# Mutational analysis of an antibody Fv against an Achromobacter transcriptional regulator

The target is a transcriptional regulator from Achromobacter, or possibly one domain of it: MMNLDDSGHYGPSYPALKRAIALARTQEALARILGVTQPAINKMLRSKAPLGAHHCVRIMAQLGISRQELRPTDFWEVWPDLPRPLSTASGDNTSSNQP

The starting Fv, with VH and VL each numbered sequentially, is: VH: EVQLVESGGGLVQPGGSLRLSCAASGFTFSDSFMNWVRQAPGKGLEWVGEIKNTNGVITTHYAESVKGRFTISRDDSKNSLYLQMNSLKTEDTAVYYCAREVIIFTPDDVGFSYMDPWGQGTTVTVSS VL: DIVMTQTPLSLSVTPGQPASISCKSSQSFDSEFDFKRLNWVLQKPGQSPQRLIYEASNRASGVPDRFSGSGSGTDFTLKISRVEAEDVGVYYCMQMGELITFGQGTKLEIK

All structures and binding effects described here are computed predictions, not experimental observations.

1. The first mutation evaluated is VH K52L, and the resulting Fv is predicted to be a looser binder than the starting design. VH Lys52, in CDR-H2, hydrogen-bonds to the backbone of target Leu23, although it lies near the like charge of target Arg25. Leucine removes both the charge and the donor, and the variant cannot be placed reliably on the target. The hydrogen bond may therefore be worth more than the repulsion costs.

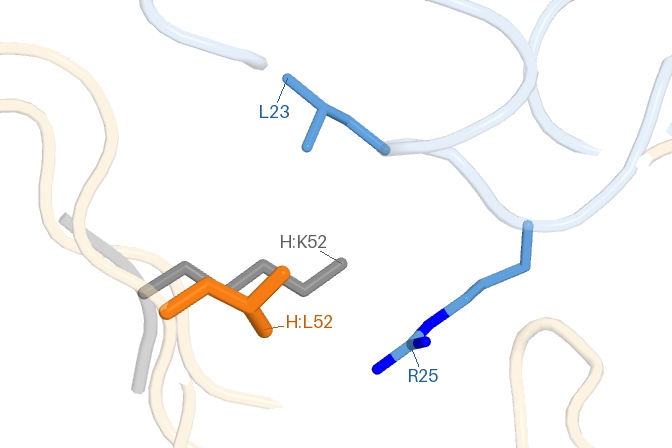
VH K52L beside target Leu23 and Arg25, with the old side chain in gray, the new one in orange and target residues in blue. In every panel, a dashed line is a polar contact in that particular model; the text goes by what most predictions agree on, which may be fewer bonds.

2. With VH F33E/VL M96E, modelled binding drops sharply from that of the starting design. VH Phe33 in CDR-H1 rests against target Leu23, while VL Met96 in CDR-L3 only grazes target Arg25. The variant's position is uncertain, but setting a carboxylate against a leucine is a plausible penalty. The effects of the two mutations cannot be separated.

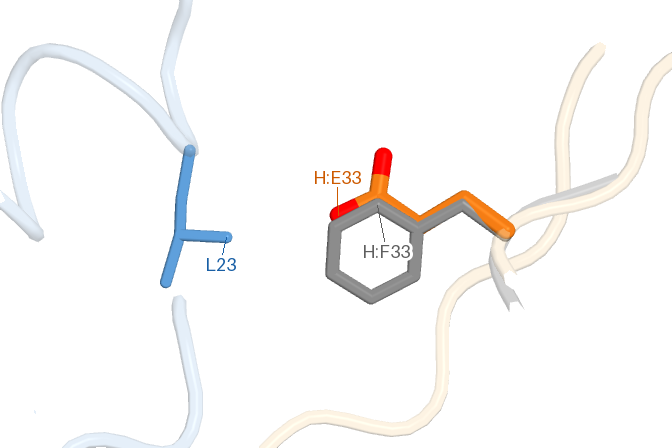
VH F33E near target Leu23, with the variant superimposed on the earlier design's pose.

3. In the computational screen, VH F105S/VL I100P is predicted to weaken binding. VH Phe105 in CDR-H3 lies against target Arg19 and Ala22, and VL Ile100 in CDR-L3 against target Arg25. No dependable complex emerges for the variant. Serine offers much less nonpolar surface and proline restricts the backbone, so either could be responsible.

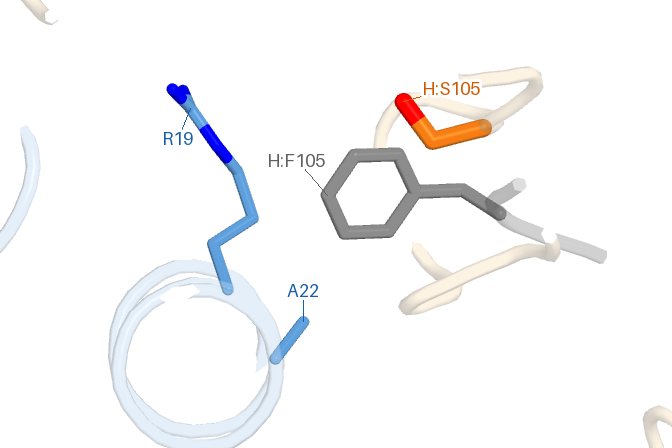
VH F105S with target Arg19 and Ala22.

4. The VL R37Y variant's predicted grip on the target is looser than that of the starting design. VL Arg37 in CDR-L1 contacts target Thr26, whereas the tyrosine's contacts cannot be assigned with confidence. A rigid ring may fit poorly where a flexible, positively charged side chain sits.

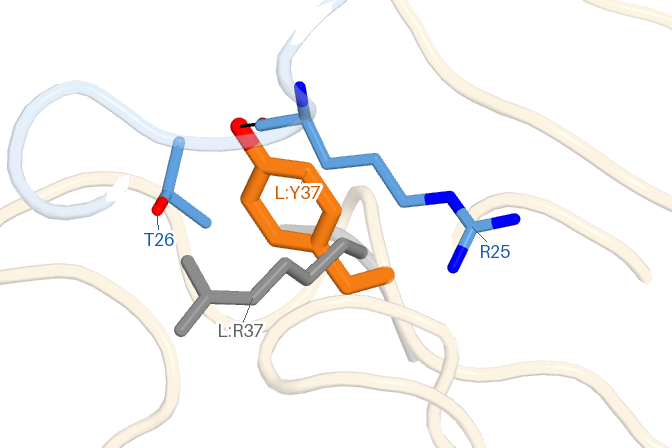
VL R37Y with target Arg25 and Thr26.

5. If the binder takes on VH T54Y/E101Q, its engagement with the target is expected to stay about the same. VH Tyr54 in CDR-H2 keeps the threonine's contact with target Gly64 and also reaches Leu23 and Ile65. In CDR-H3, the salt bridge from VH Glu101 to target Arg25 becomes a hydrogen bond from glutamine. Added packing may offset the lost charge pairing, and the starting design is retained.

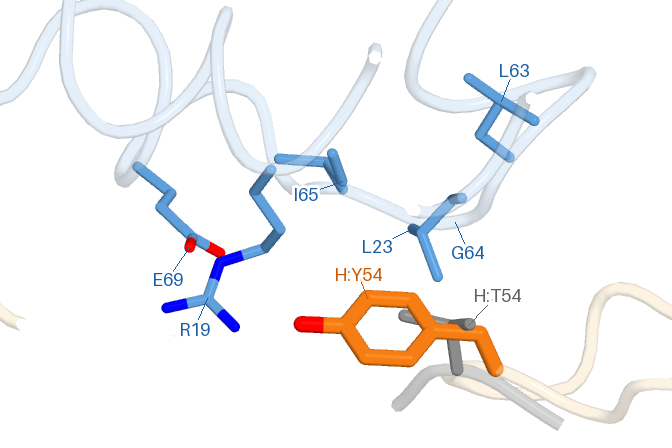
VH T54Y among target residues including Leu23, Gly64 and Ile65.

6. In terms of predicted binding, VH V110P/VL R37D is a large step backward. VH Val110 in CDR-H3 only brushes target Lys18, and VL Arg37 meets target Thr26; the variant yields no trustworthy arrangement. Proline could distort the loop, while aspartate reverses a charge in an already acidic CDR-L1. Together with design 4, this suggests that the arginine is worth keeping.

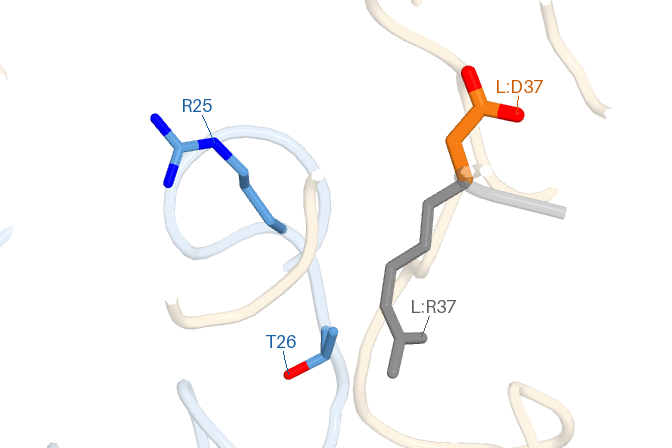
VL R37D near target Arg25 and Thr26, with the variant overlaid on the earlier design's pose.

7. The next mutation evaluated is VL G97L, which gives a looser predicted binder than the starting design. VL Gly97 in CDR-L3 uses its backbone to hydrogen-bond with target Arg25. The leucine variant's placement is unresolved, but a bulky side chain could crowd this close approach or disfavor the backbone conformation it requires.

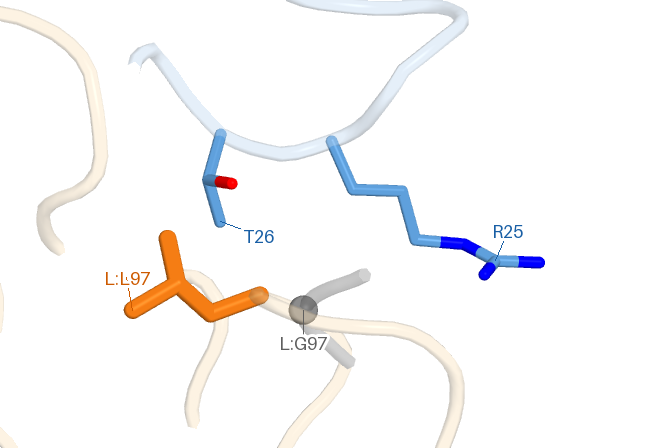
VL G97L near target Arg25 and Thr26, with the variant superimposed on the earlier design's pose.

8. With VH T54N, modelled binding rises. VH Thr54 simply rests against target Gly64, whereas asparagine hydrogen-bonds to the backbone of target Leu63 and Gly64 and lies against Leu63. A helix ends here, and the small amide probably suits the backbone groups left available. This becomes the best design so far.

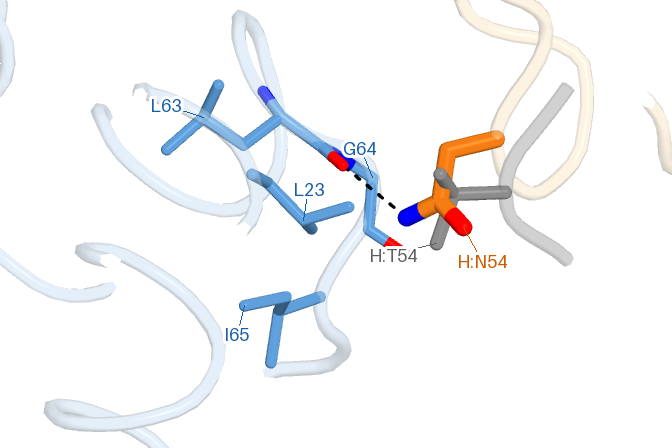
VH T54N with target Leu23, Leu63, Gly64 and Ile65.

9. Screened on this new background, VL E98P is predicted to weaken binding. VL Glu98 in CDR-L3 touches target Ala29 and forms a salt bridge with target Arg32. Proline exchanges both for a contact with target Thr26, which apparently does not repay the loss of the charge pair. The glutamate stays.

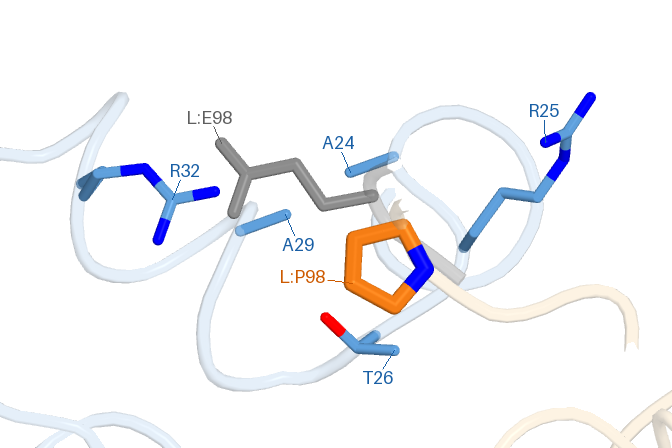
VL E98P with target residues including Thr26, Ala29 and Arg32.

10. The VH F33W/F105I variant's computed grip is tighter than that of the best design so far. VH Trp33 keeps the contact with target Leu23 and extends to Arg25. VH Ile105 covers target Ala22 and Leu23 instead of Arg19 and Ala22, while VH Asp109 gains a salt bridge to target Arg19. Better coverage of this nonpolar helical patch may explain the gain, though neither mutation is tested alone. Both are carried forward.

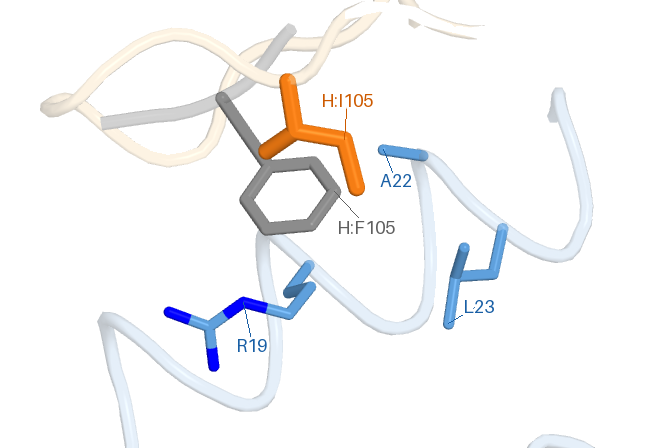
VH F105I with target Arg19, Ala22 and Leu23.

11. If the binder also takes on VL S31L/M96L, its engagement is predicted to be enhanced. In CDR-L1, VL Leu31 trades the serine's hydrogen bond to target Gln27 for packing against Gln27 and Gln38. VL Leu96, like the methionine, scarcely reaches target Arg25. The backbone of VL Glu32 gains a hydrogen bond to target Gln27, and VH Asp109 shifts its salt bridge from target Arg19 to Lys18. Added packing with a replacement hydrogen bond could explain the result, but the credit belongs to the pair, and both are kept.

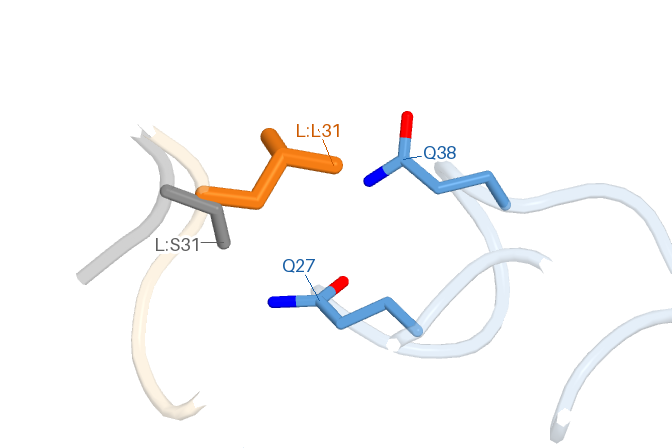
VL S31L with target Gln27 and Gln38.

12. For predicted binding, VH T59N/S113V is a major setback relative to design 11, the best design so far. In CDR-H2, VH Asn59 keeps only a trace of the threonine's contact with target Gln62. In CDR-H3, VH Val113 loses the serine's marginal contact with target Arg25. Hydrogen bonds from VH Lys52 and VL Phe35 to the target backbone also disappear, suggesting a disturbance that spreads beyond the mutated sites.

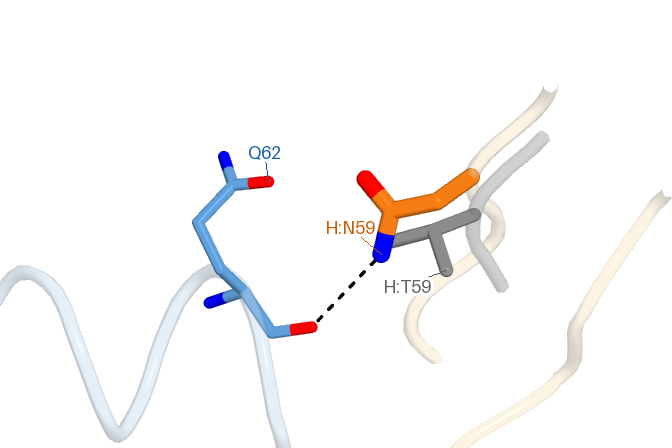
VH T59N with target Gln62.

13. The pair evaluated next is VL D34G/L96M, and the result is a looser predicted binder than the best design so far. VL Asp34 in CDR-L1 lies against target Thr26 and hydrogen-bonds to the backbone of target Gln27; glycine maintains neither interaction. The restored VL Met96 remains at the fringe of target Arg25. The lost aspartate contacts offer a likely explanation, although the reversion may contribute.

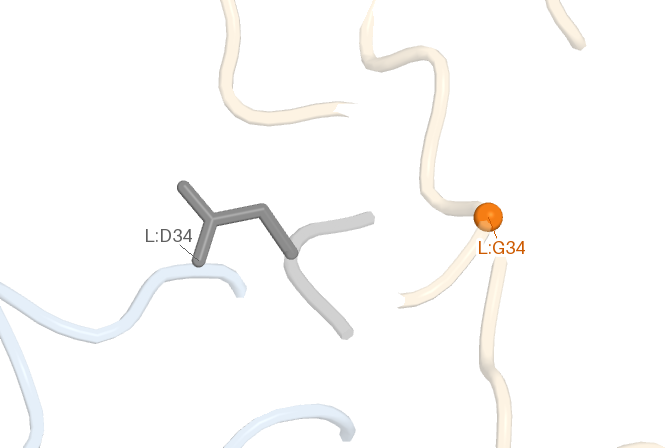
VL D34G, with the old binder overlaid on the new pose and no target residue near enough to be drawn.

14. With VH N54L/VL E32S, binding drops according to the model. VH Leu54 touches target Leu23 and Leu63, just as the asparagine does in the best design so far, and VL Ser32 preserves the backbone hydrogen bond to target Gln27. Elsewhere, VH Thr59 leaves target Gln62 and VL Arg37 regains target Thr26. These small changes do not clearly explain the decline.

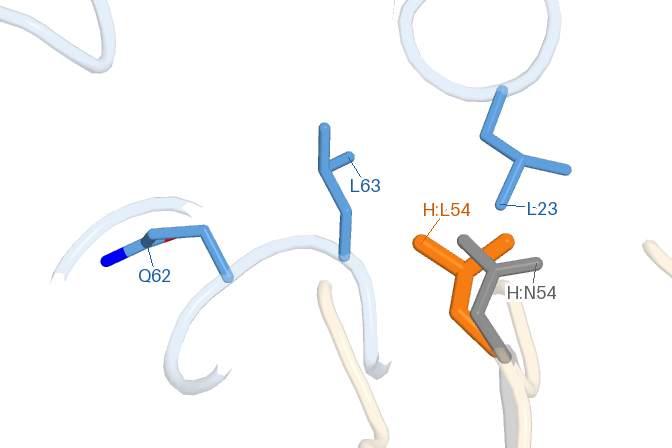
VH N54L with target Leu23, Gln62 and Leu63.

15. In the screen, VL Q27H is predicted to weaken binding. VL Gln27 in CDR-L1 has no persistent target contact, and histidine adds a hydrogen bond to target Glu28. However, VH Asp109 loses its salt bridge to target Lys18, and VL Phe35 its main-chain hydrogen bond with target Arg25. The peripheral gain seems to come at the expense of more useful interactions.

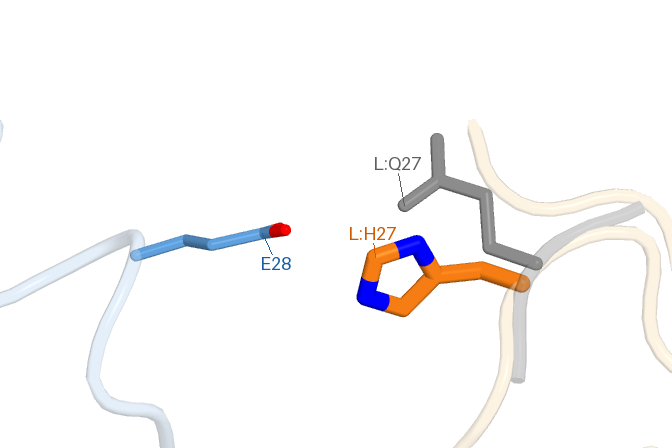
VL Q27H with target Glu28.

16. The VH E50Y variant's modelled grip is looser than that of the best design so far. VH Glu50 in CDR-H2 forms a salt bridge with target Arg25. Tyrosine lies against that arginine without balancing its charge, and VL Ile100 loses its own contact with it. The site appears to favor a carboxylate over aromatic bulk.

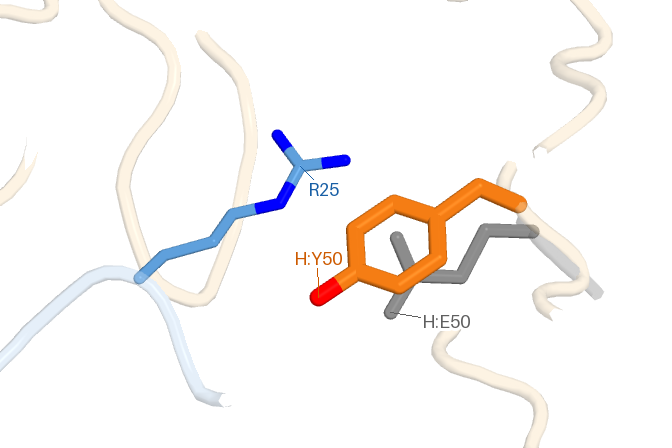
VH E50Y with target Arg25.

17. If the binder takes on VH E101Y/VL E98I, its engagement is expected to be severely impaired. VH Glu101 pairs with target Arg25 and VL Glu98 with target Arg32, and neither replacement can form a salt bridge. The variant has no reliable modelled position, but leaving both arginines short of an acidic partner is a reasonable explanation.

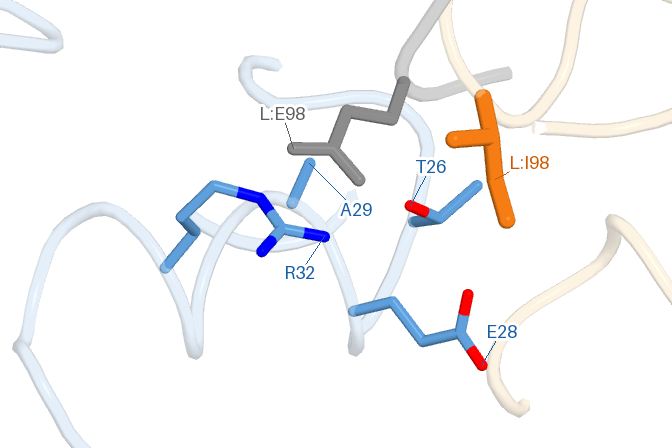
VL E98I near target Thr26, Glu28, Ala29 and Arg32, with the variant overlaid on the earlier design's pose.

18. In terms of predicted binding, VH W33I/VL Q27K is a large step backward from the best design so far. VH Trp33 covers target Leu23 and Arg25, whereas isoleucine only skims Arg25. VL Lys27 gains a salt bridge to target Glu28 that the glutamine lacks, but VH Asn54, Val57 and Thr59 lose contact with target Leu23, Gly64 and Gln62, respectively. The aromatic ring may help seat the neighboring CDR-H2, although design 15 suggests that replacing VL Gln27 can carry its own cost.

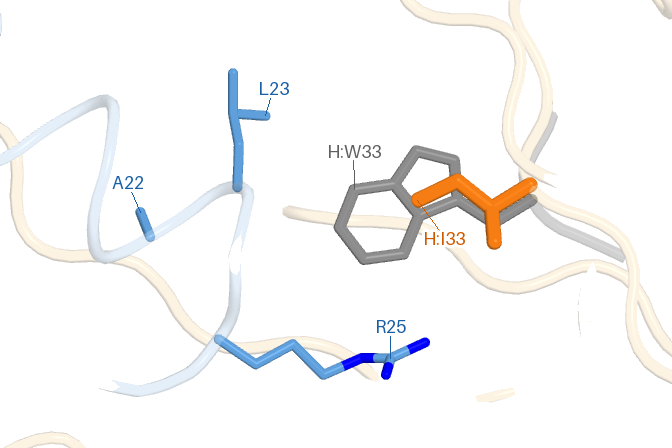
VH W33I with target Ala22, Leu23 and Arg25.

The best design overall is design 11, which carries VH F33W/T54N/F105I and VL S31L/M96L. Its interface is modelled with confidence, and it is predicted to bind far better than the starting design.

Its sequence is: VH: EVQLVESGGGLVQPGGSLRLSCAASGFTFSDSWMNWVRQAPGKGLEWVGEIKNNNGVITTHYAESVKGRFTISRDDSKNSLYLQMNSLKTEDTAVYYCAREVIIITPDDVGFSYMDPWGQGTTVTVSS VL: DIVMTQTPLSLSVTPGQPASISCKSSQSFDLEFDFKRLNWVLQKPGQSPQRLIYEASNRASGVPDRFSGSGSGTDFTLKISRVEAEDVGVYYCMQLGELITFGQGTKLEIK

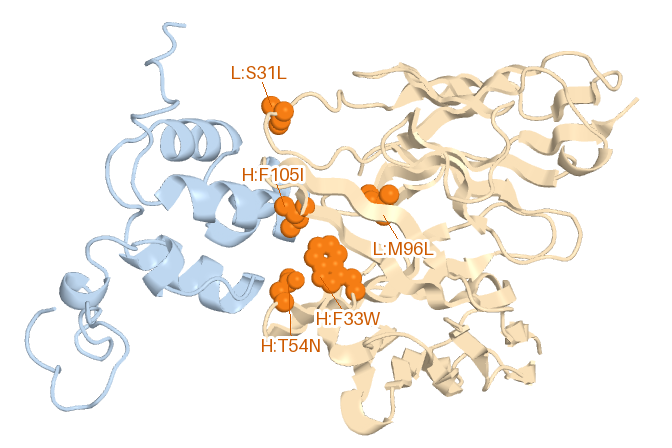
The final complex, with the target in pale blue, the binder in pale orange and side chains that differ from the start as orange spheres.

The predictions favor a binder organized around target Arg25. Glutamates at VH 50 and 101 balance its charge, VH Trp33 and VL Ile100 lie against it, and the backbones of VL Phe35 and Gly97 hydrogen-bond with it. Further acidic side chains at VL 98 and VH 109 pair with target Arg32 and Lys18.

Around this center, the favored side chains are an aromatic at VH 33 and a nonpolar residue at VH 105, covering target Leu23 and Ala22. Leucine at VL 31 adds packing against target Gln27 and Gln38, although the evidence at all three positions comes from paired mutations. VH Lys52 and VL Asp34 supply hydrogen bonds to the target backbone. Asparagine at VH 54 is the only improvement demonstrated in isolation, though in the final model it makes packing contacts and neighboring VH Asn55 bonds to target Gly64.

The predictions argue against replacing the salt-bridging glutamates with aromatic or nonpolar residues, removing the ring at VH 33, adding bulk at VL Gly97, or exchanging VL Arg37 for tyrosine or aspartate. Every design that introduces a proline into a CDR3 loop also fares worse, as do both that reach from VL 27 toward target Glu28. A new contact at the edge appears to be worth little if the established ones give way.